The site on RNA polymerase subunit sigma-24 from Aeromicrobium poses a problem of mixed chemistry. Its helices expose leucines, valines and other nonpolar side chains, with arginines and aspartates among them, so a binder has to cover an oily surface while accommodating charges of both signs.

Target sequence: MRQTSEAEYSEFAQSVWPQLYRSAVMIVRDRQLAEDLVQIALVKTYIAWPRLRETGKASAYTRRVMVNVAHDWFRKRSWTHEDTVNTAIDAEAHAGDHAAALVNRVDLADLLRTLPLGQRSVLALRFLDDLSVQETADILNITTGTVKSQTADALAALRTHALVVTEGSHHD

Starting minibinder, 69 residues: SDEEIDEKAFELLKVFFKLMFSNGGLTPAERARINRSFLVKLARIYDAASAEEAEEVVREFKREFGYPQ

Predicted structure:
Amino acid sequence: MRQTSEAEYSEFAQSVWPQLYRSAVMIVRDRQLAEDLVQIALVKTYIAWPRLRETGKASAYTRRVMVNVAHDWFRKRSWTHEDTVNTAIDAEAHAGDHAAALVNRVDLADLLRTLPLGQRSVLALRFLDDLSVQETADILNITTGTVKSQTADALAALRTHALVVTEGSHHD
Amino acid sequence: SDEEIDEKAFELLKVFFKLMFSNGGLTPAERARINRSFLVKLARIYDAASAEEAEEVVREFKREFGYPQ
């Protein structure tokens, strides 16, 4: 009985890991932090597994934990100081990984860099995970109005970036 | 409000994410083409005179990459 429950958890964790990692990378924009974030969320899901395994809600629970941990990281002073240093280092390495290889490419990473954490979280849930406005609001613990306004703000930021790229393209 | 135009920009963004993250085998060149087309189309949506023009931009993007209408 307990071995069957752990086998079920292991299968769940393996099946959702790629999806969670992809969303985590979009939210925190750092591969190492994304791995840590998913691992923390899955550990918390493991602890809650007896309550979750028959509900069909383990994926939503894991995503809620993941987002809450990420938001806590970005609010804390020690995280902000390390994130500033790591962001400078990660941005330089990230830019080297993306910019040098793609002459004509509009880098998805550049698009995401213009967005604050809340907006990246909304985009990940709404568009990578295909969740509704209501489901996104529930997971993020915000109103549906805030989900819509964060989406609009994200679109406005992407629009500004798009105009810059389009202007350069037309001059060629 | 400009809700109709935002709705079309929203639809374009959804298609963009589905193309970029549902297709695990994209080459760097394919990703660059999708990124560029998305940004061009997004700018065109916000320049559209009507929701119908913006909707046509979304349909063009879907056709360009074989996405179901």
């Amino acid at each position: 009985m307990r071995q069957t429950s752990e086998a079920e958890y292991s299968e769940f964790a393996q099946s959702v890991w790629p999806q969670l990692y992809r969303s985590a990378v979009m939210i925190v924009r750092d591969r190492q932090l994304a791995e840590d974030l998913v691992q923390i969320a899955l550990v918390k899901t493991y602890i809650a597994w007896p309550r979750l395994r028959e509900t069909g809600k383990a994926s939503a629970y894991t995503r809620r934990v993941m987002v809450n941990v990420a938001h806590d990281w970005f609010r804390k002073r020690s995280w902000t100081h390390e994130d500033t240093v790591n962001t400078a280092i990660d941005a330089e390495a990230h830019a080297g990984d993306h910019a040098a290889a793609l002459v004509n490419r509009v880098d998805l990473a550049d698009l995401l860099r213009t967005l604050p954490l809340g907006q990246r979280s909304v985009l990940a849930l709404r568009f990578l995970d295909d969740l509704s406005v209501q489901e996104t609001a529930d997971i993020l613990n915000i109103t549906t109005g805030t989900v819509k306004s964060q989406t609009a703000d994200a679109l406005a930021a992407l629009r500004t970036h798009a105009l810059v790229v389009t202007e350069g393209s037309h001059h060629d | 409000s400009d809700e109709e135009i935002d709705e079309k920009a929203f639809e374009l963004l959804k298609v963009f994410f589905k193309l970029m993250f549902s297709n695990g085998g994209l080459t760097p060149a394919e990703r660059a083409r999708i990124n560029r087309s998305f940004l061009v189309k997004l700018a065109r949506i916000y320049d559209a005179a009507s929701a119908e023009e913006a909707e046509e931009v979304v349909r063009e993007f879907k056709r360009e990459f074989g996405y179901p209408q």

All structures and binding outcomes here are computed predictions, not measurements.

The starting binder engages through two helices. Helix 1 sets F10, L13, F17 and F21 along a target surface that includes F127, L128 and L155, while its K14 and K18 pair with target D130. Helix 2 brings N35, L39, L42 and Y46 against target V106 and the helix bearing L158 and R159. Every swap is in the binder, and each variant is built on and compared with the baseline, the best design up to that point.

R36I+L39V is predicted to bind more weakly than the start. On helix 2, L39 nestles among target V106, L111, H161, A162 and V165, whereas R36 only grazes the target. The shorter valine may fail to fill that space, but the variant has no reliable modelled placement, and the two swaps are not separated.

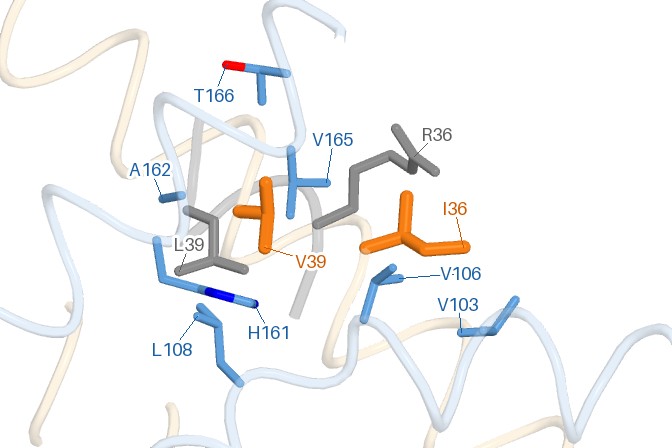
R36I+L39V near target V106, H161, A162 and V165, with old side chains in gray, new ones in orange and target residues in blue. In every panel, a dashed line is a polar contact in that particular model; the text follows the consensus of the predictions, so the two can differ.

D6E+Y46V is expected to hurt binding. D6, on helix 1, brushes target L155, and Y46, on helix 2, lies against target R159. The new contacts are uncertain. Glutamate keeps the charge at position 6, so the larger chemical change is the loss of a flat ring that can lie along an arginine.

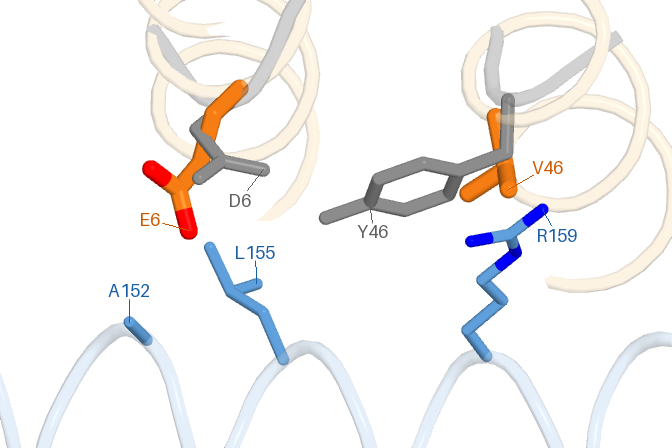
D6E+Y46V laid onto the earlier design's pose, beside target A152, L155 and R159.

R36D is predicted to be neutral, and the baseline stays. The arginine's slight contacts with target N104, V106 and S169 disappear, and the aspartate finds no lasting partner. Binder F21 also loses target L108, and binder N35 no longer rests against target V106. Tolerance of a charge reversal suggests that position 36 contributes little in this design.

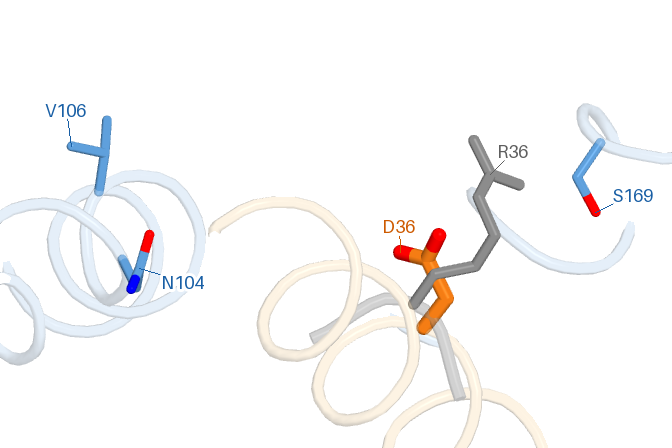
R36D with target N104, V106 and S169.

F10V+F17S is predicted to be deleterious. Both rings project from helix 1, F10 onto target F127, T151 and L155, and F17 onto target M26, F127 and L128. The variant cannot be placed with confidence. Shrinking both side chains and making one polar probably leaves the surface around target F127 poorly covered.

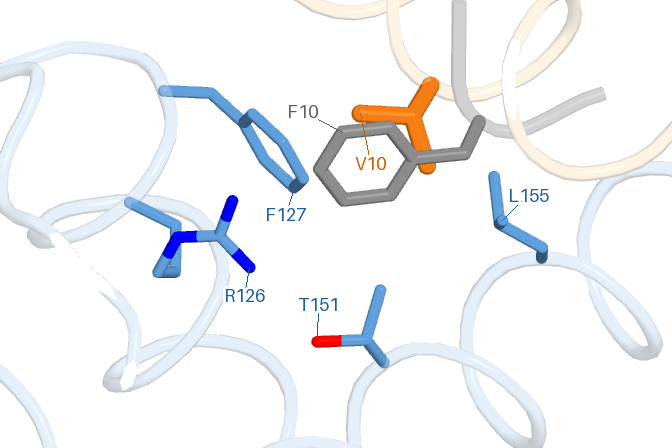
F10V with target R126, F127, T151 and L155.

P28W+A43W leaves predicted binding about the same and is not kept. On helix 2, W28 reaches target R105 where proline had no stable contact, and W43 leans on target L163, which alanine only skimmed. Extra contact from large side chains evidently need not improve the prediction.

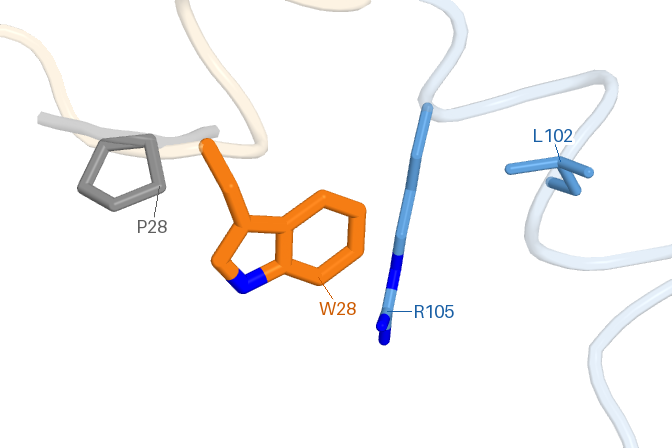
P28W with target L102 and R105.

S22Y+N35V is predicted to bind far more tightly and becomes the baseline. On helix 1, a serine with no steady partner gives way to a tyrosine lying against target R22 and L128. On helix 2, V35 gives up the asparagine's hydrogen bond to the backbone of target V106, but stays against that residue and adds target L111. Binder F21 also gains target M26, while binder L13 loses target L155. Both swaps cover more nonpolar surface, a plausible source of the gain, though neither can be credited alone.

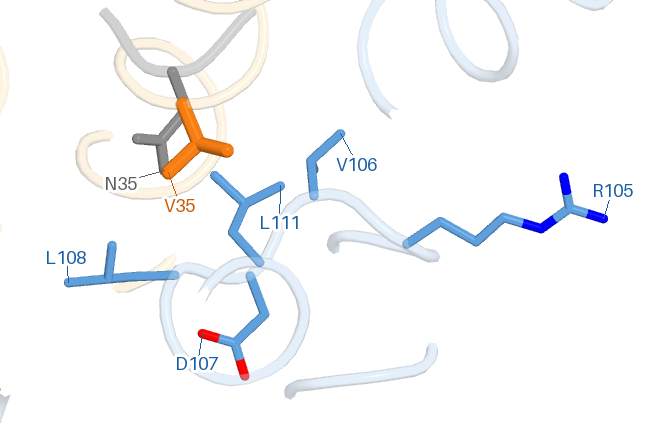
N35V with target V106, D107, L108 and L111.

Y22R+L39F is predicted to bind far more weakly than this new baseline. The binder loses the tyrosine that meets target R22 and L128, and the leucine that fits among target L111, H161, A162 and V165. No dependable pose emerges. An arginine facing the target's own R22 could be repelled, and a rigid ring may be too bulky at position 39.

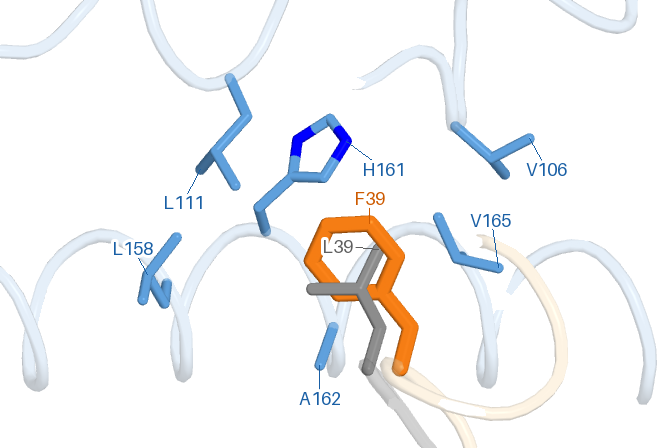
L39F with target L111, H161, A162 and V165.

F21W+R36E is expected to hurt binding badly. On helix 1, W21 keeps the phenylalanine's contacts with target R22, M26, L108 and L128 and adds a hydrogen bond to the backbone of target R22, but it loses target V25. E36 drops the arginine's contact with target V165. Nearby packing shifts too: binder F17 gains target L108 and L112, while binder M20 loses target L108 and binder L13 trades target F127 for L155. The larger ring may be displacing its neighbours. The neutral R36D result points toward W21 as the cause, although it comes from a different baseline.

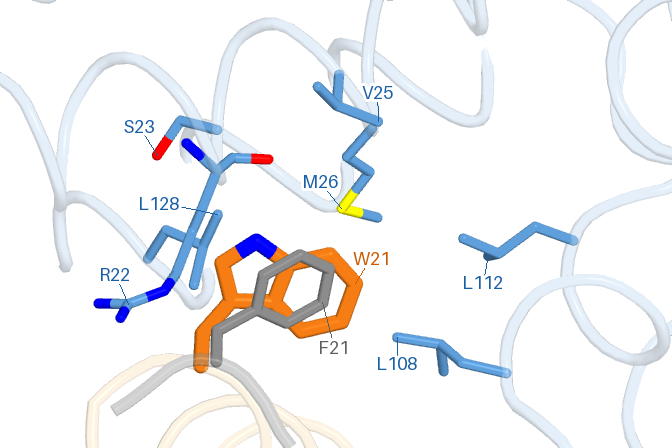
F21W with target R22, V25, M26, L108 and L128.

L42Q is predicted to be strongly deleterious. L42, on helix 2, sits against target L158 and R159, and without it the model finds no convincing arrangement. Glutamine is of similar size, so the likely trouble is its polar amide, which is costly to bury against a leucine.

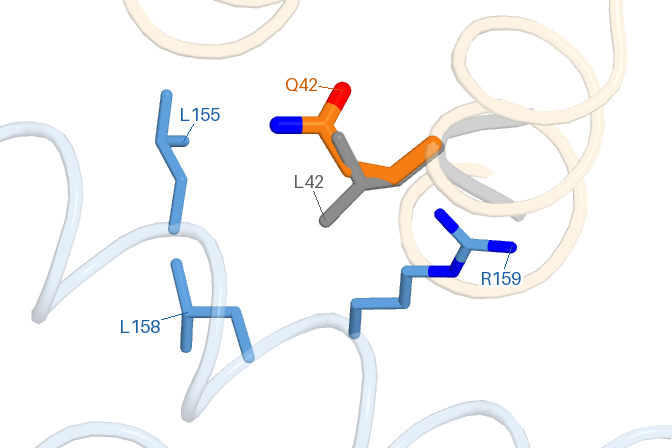
L42Q with target L155, L158 and R159.

With A9W+F21W, predicted binding is much weaker. On helix 1, A9 lies just within reach of target L155, and F21 is surrounded by target R22, V25, M26, L108 and L128. Where the tryptophans would settle is unclear, but crowding is plausible at either site. Both variants containing W21 fare poorly, though neither tests it alone.

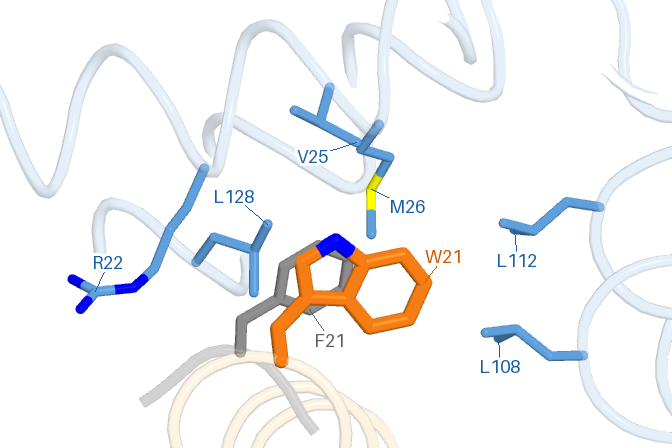
F21W with target R22, V25, M26, L112 and L128.

F10E is predicted to be beneficial and is carried into the baseline. The glutamate keeps contact with target F127 and T151, gives up target L155 and forms a salt bridge with target R126. Binder L13 now reaches target L123 and L155, and binder F38 meets target L158, although binder F17 loses target F127. Glutamate seems to suit this mixed spot because its methylene groups can lie against the ring while its carboxylate pairs with the arginine.

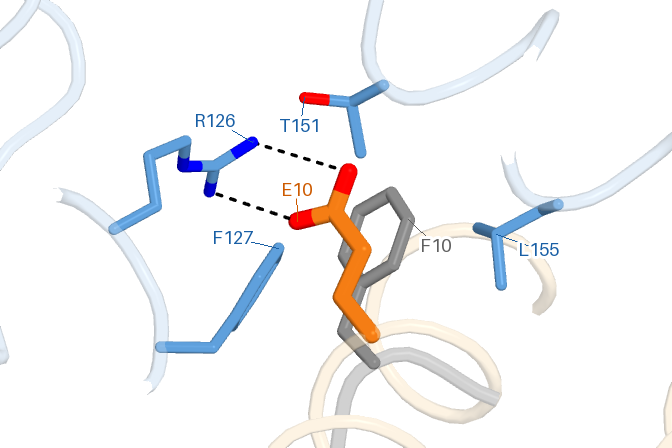
F10E with target R126, F127, T151 and L155.

L13F is predicted to bind much more weakly. On helix 1, the phenylalanine retains the leucine's contacts with target L123, F127 and L155 and adds target L158, while binder K18 loses a hydrogen bond to the backbone of target L128. These contacts do not readily explain so large a drop, though the ring may strain a snug fit.

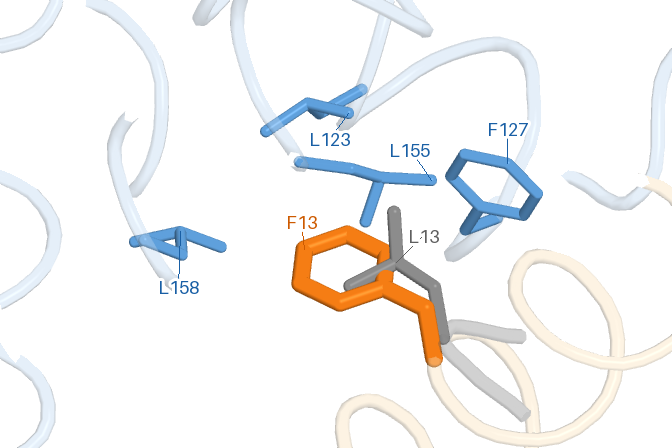
L13F with target L123, F127, L155 and L158.

F38S+V40F is expected to hurt considerably. On helix 2, S38 abandons target L158 and only brushes target L108, while F40 settles against target V165 and T166. Helix 1 gains some nonpolar contacts and sheds others, and binder E10 loses its salt bridge to target R126. Moving the bulk from position 38 to 40 may change how the whole binder sits.

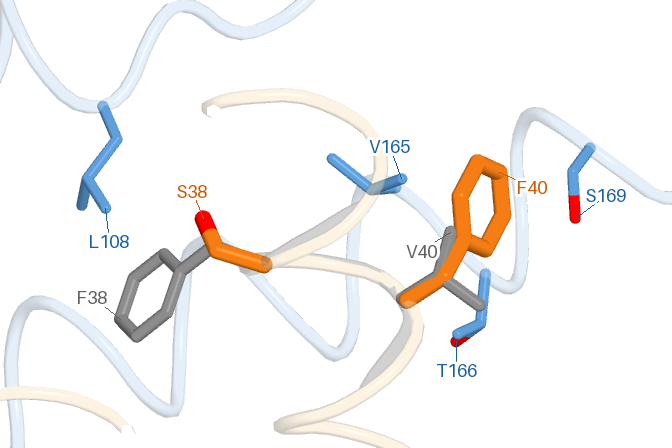
F38S+V40F with the old binder laid onto the new pose, beside target L108, V165, T166 and S169.

D6M+K41H makes no appreciable difference to predicted binding, so the baseline stands. M6 picks up target A152, and position 41 on helix 2 has no persistent contact as either residue. Even with a new salt bridge from binder D47 to target R159, these changes appear peripheral.

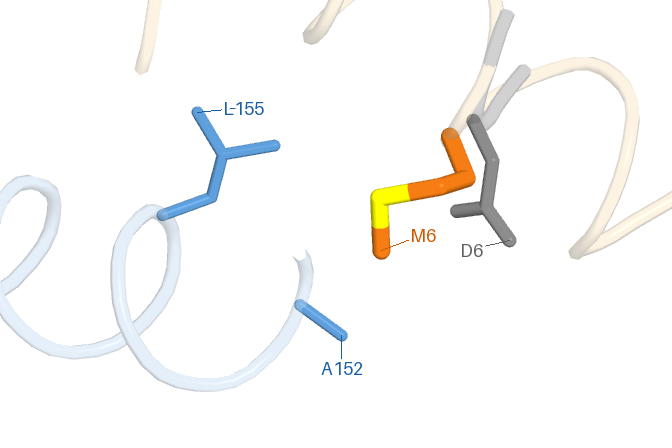
D6M with target A152 and L155.

S37A+L39I is predicted to bind more weakly. Position 37 on helix 2 holds no steady contact before or after. I39 keeps target A162 and gains V106, but loses target L111, H161 and V165, and binder R36 also lets go of target V165. Isoleucine is the same size as leucine but branches nearer the backbone, which suggests that shape matters here as well as hydrophobicity.

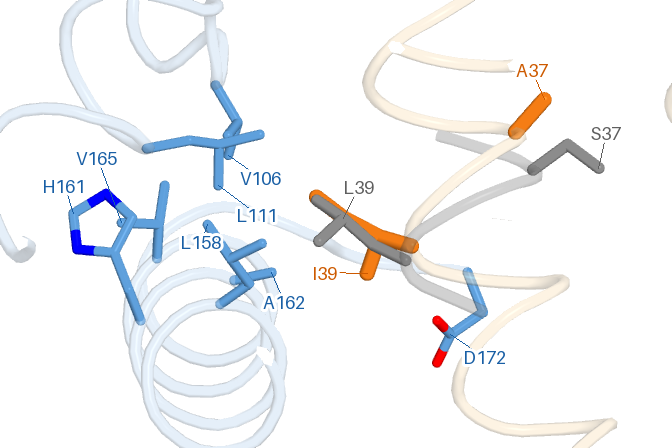
S37A+L39I with target V106, L111, H161, A162 and V165.

F17L+A43L is expected to help, and both swaps join the baseline. L17 keeps target M26 and L128 and exchanges target L123 for F127. L43 rests against target A162 and L163, where alanine made only a glancing contact with A162. Binder V35 gains target L111, while binder L39 loses target H161. The leucines may simply fit these nonpolar surfaces better, but their separate contributions are unknown.

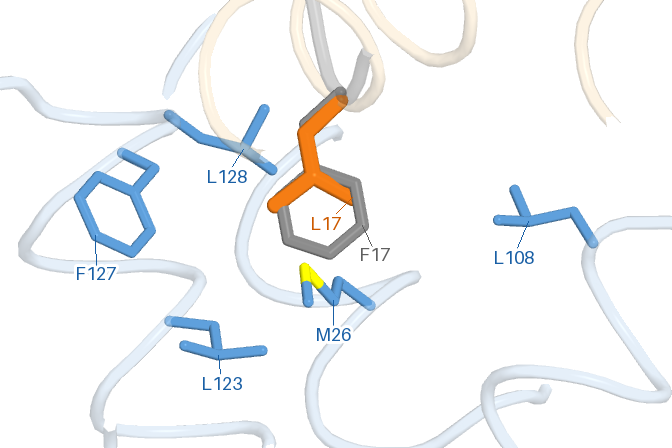
F17L with target M26, L123, F127 and L128.

L42R is predicted to be severely deleterious. It removes the leucine lying against target L158 and R159, and the variant has no trustworthy pose. Repulsion from target R159 may contribute, but uncharged glutamine also fares badly here, so the simpler inference is that position 42 needs a nonpolar side chain.

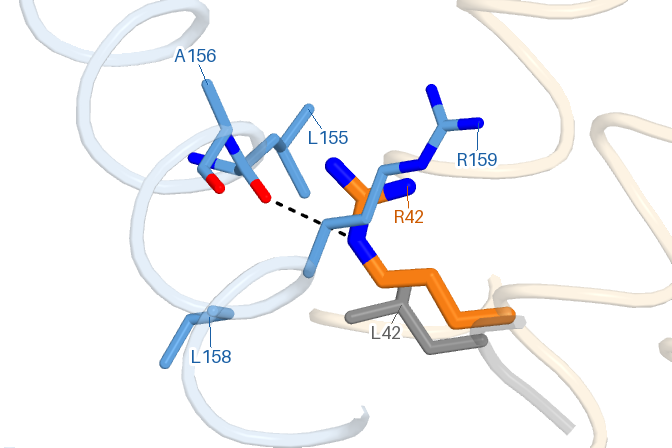
L42R with target L155, A156, L158 and R159.

The best design overall carries F10E+F17L+S22Y+N35V+A43L. It is predicted to bind far more tightly than the start, and its interface is modelled with confidence.

Final sequence: SDEEIDEKAEELLKVFLKLMFYNGGLTPAERARIVRSFLVKLLRIYDAASAEEAEEVVREFKREFGYPQ

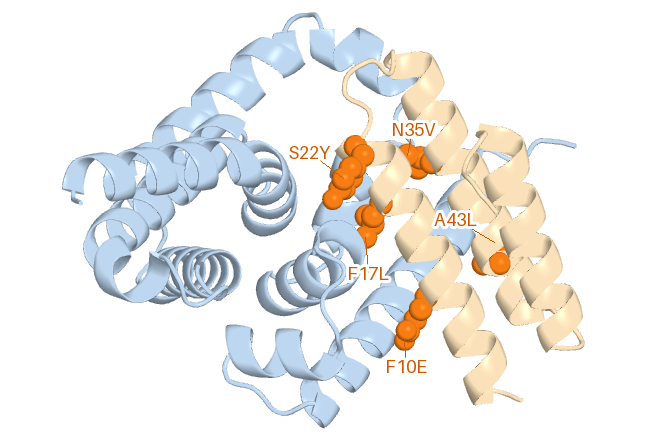
The whole final complex, with the target in pale blue, the binder in pale orange and the side chains that differ from the start as orange spheres.

The predictions favor a closely fitted nonpolar interface with complementary charges beside it. On binder helix 1, that means leucines at 13 and 17 around target F127, F16 and M20 against target L108, and F21 and Y22 against target R22 and L128. A glutamate at 10 pairs with target R126, and lysines at 14 and 18 pair with target D130, though positions 14, 16, 18 and 20 are never varied. On helix 2, the favored set is V35 against target V106 and L111, F38 and L42 against target L158, L39 and L43 around target A162, and Y46 along target R159.

Single swaps give the clearest guidance: prefer glutamate to phenylalanine at 10, prefer leucine to phenylalanine at 13, and avoid polar or charged residues at 42. Paired swaps argue, less directly, against tryptophan at 21, arginine at 22, serine at 17 or 38, valine at 46, and valine, isoleucine or phenylalanine at 39. Added contacts at 6 and 28 bring no predicted gain in the pairs tried, and across the site the predictions favor matching shape and charge over adding bulk.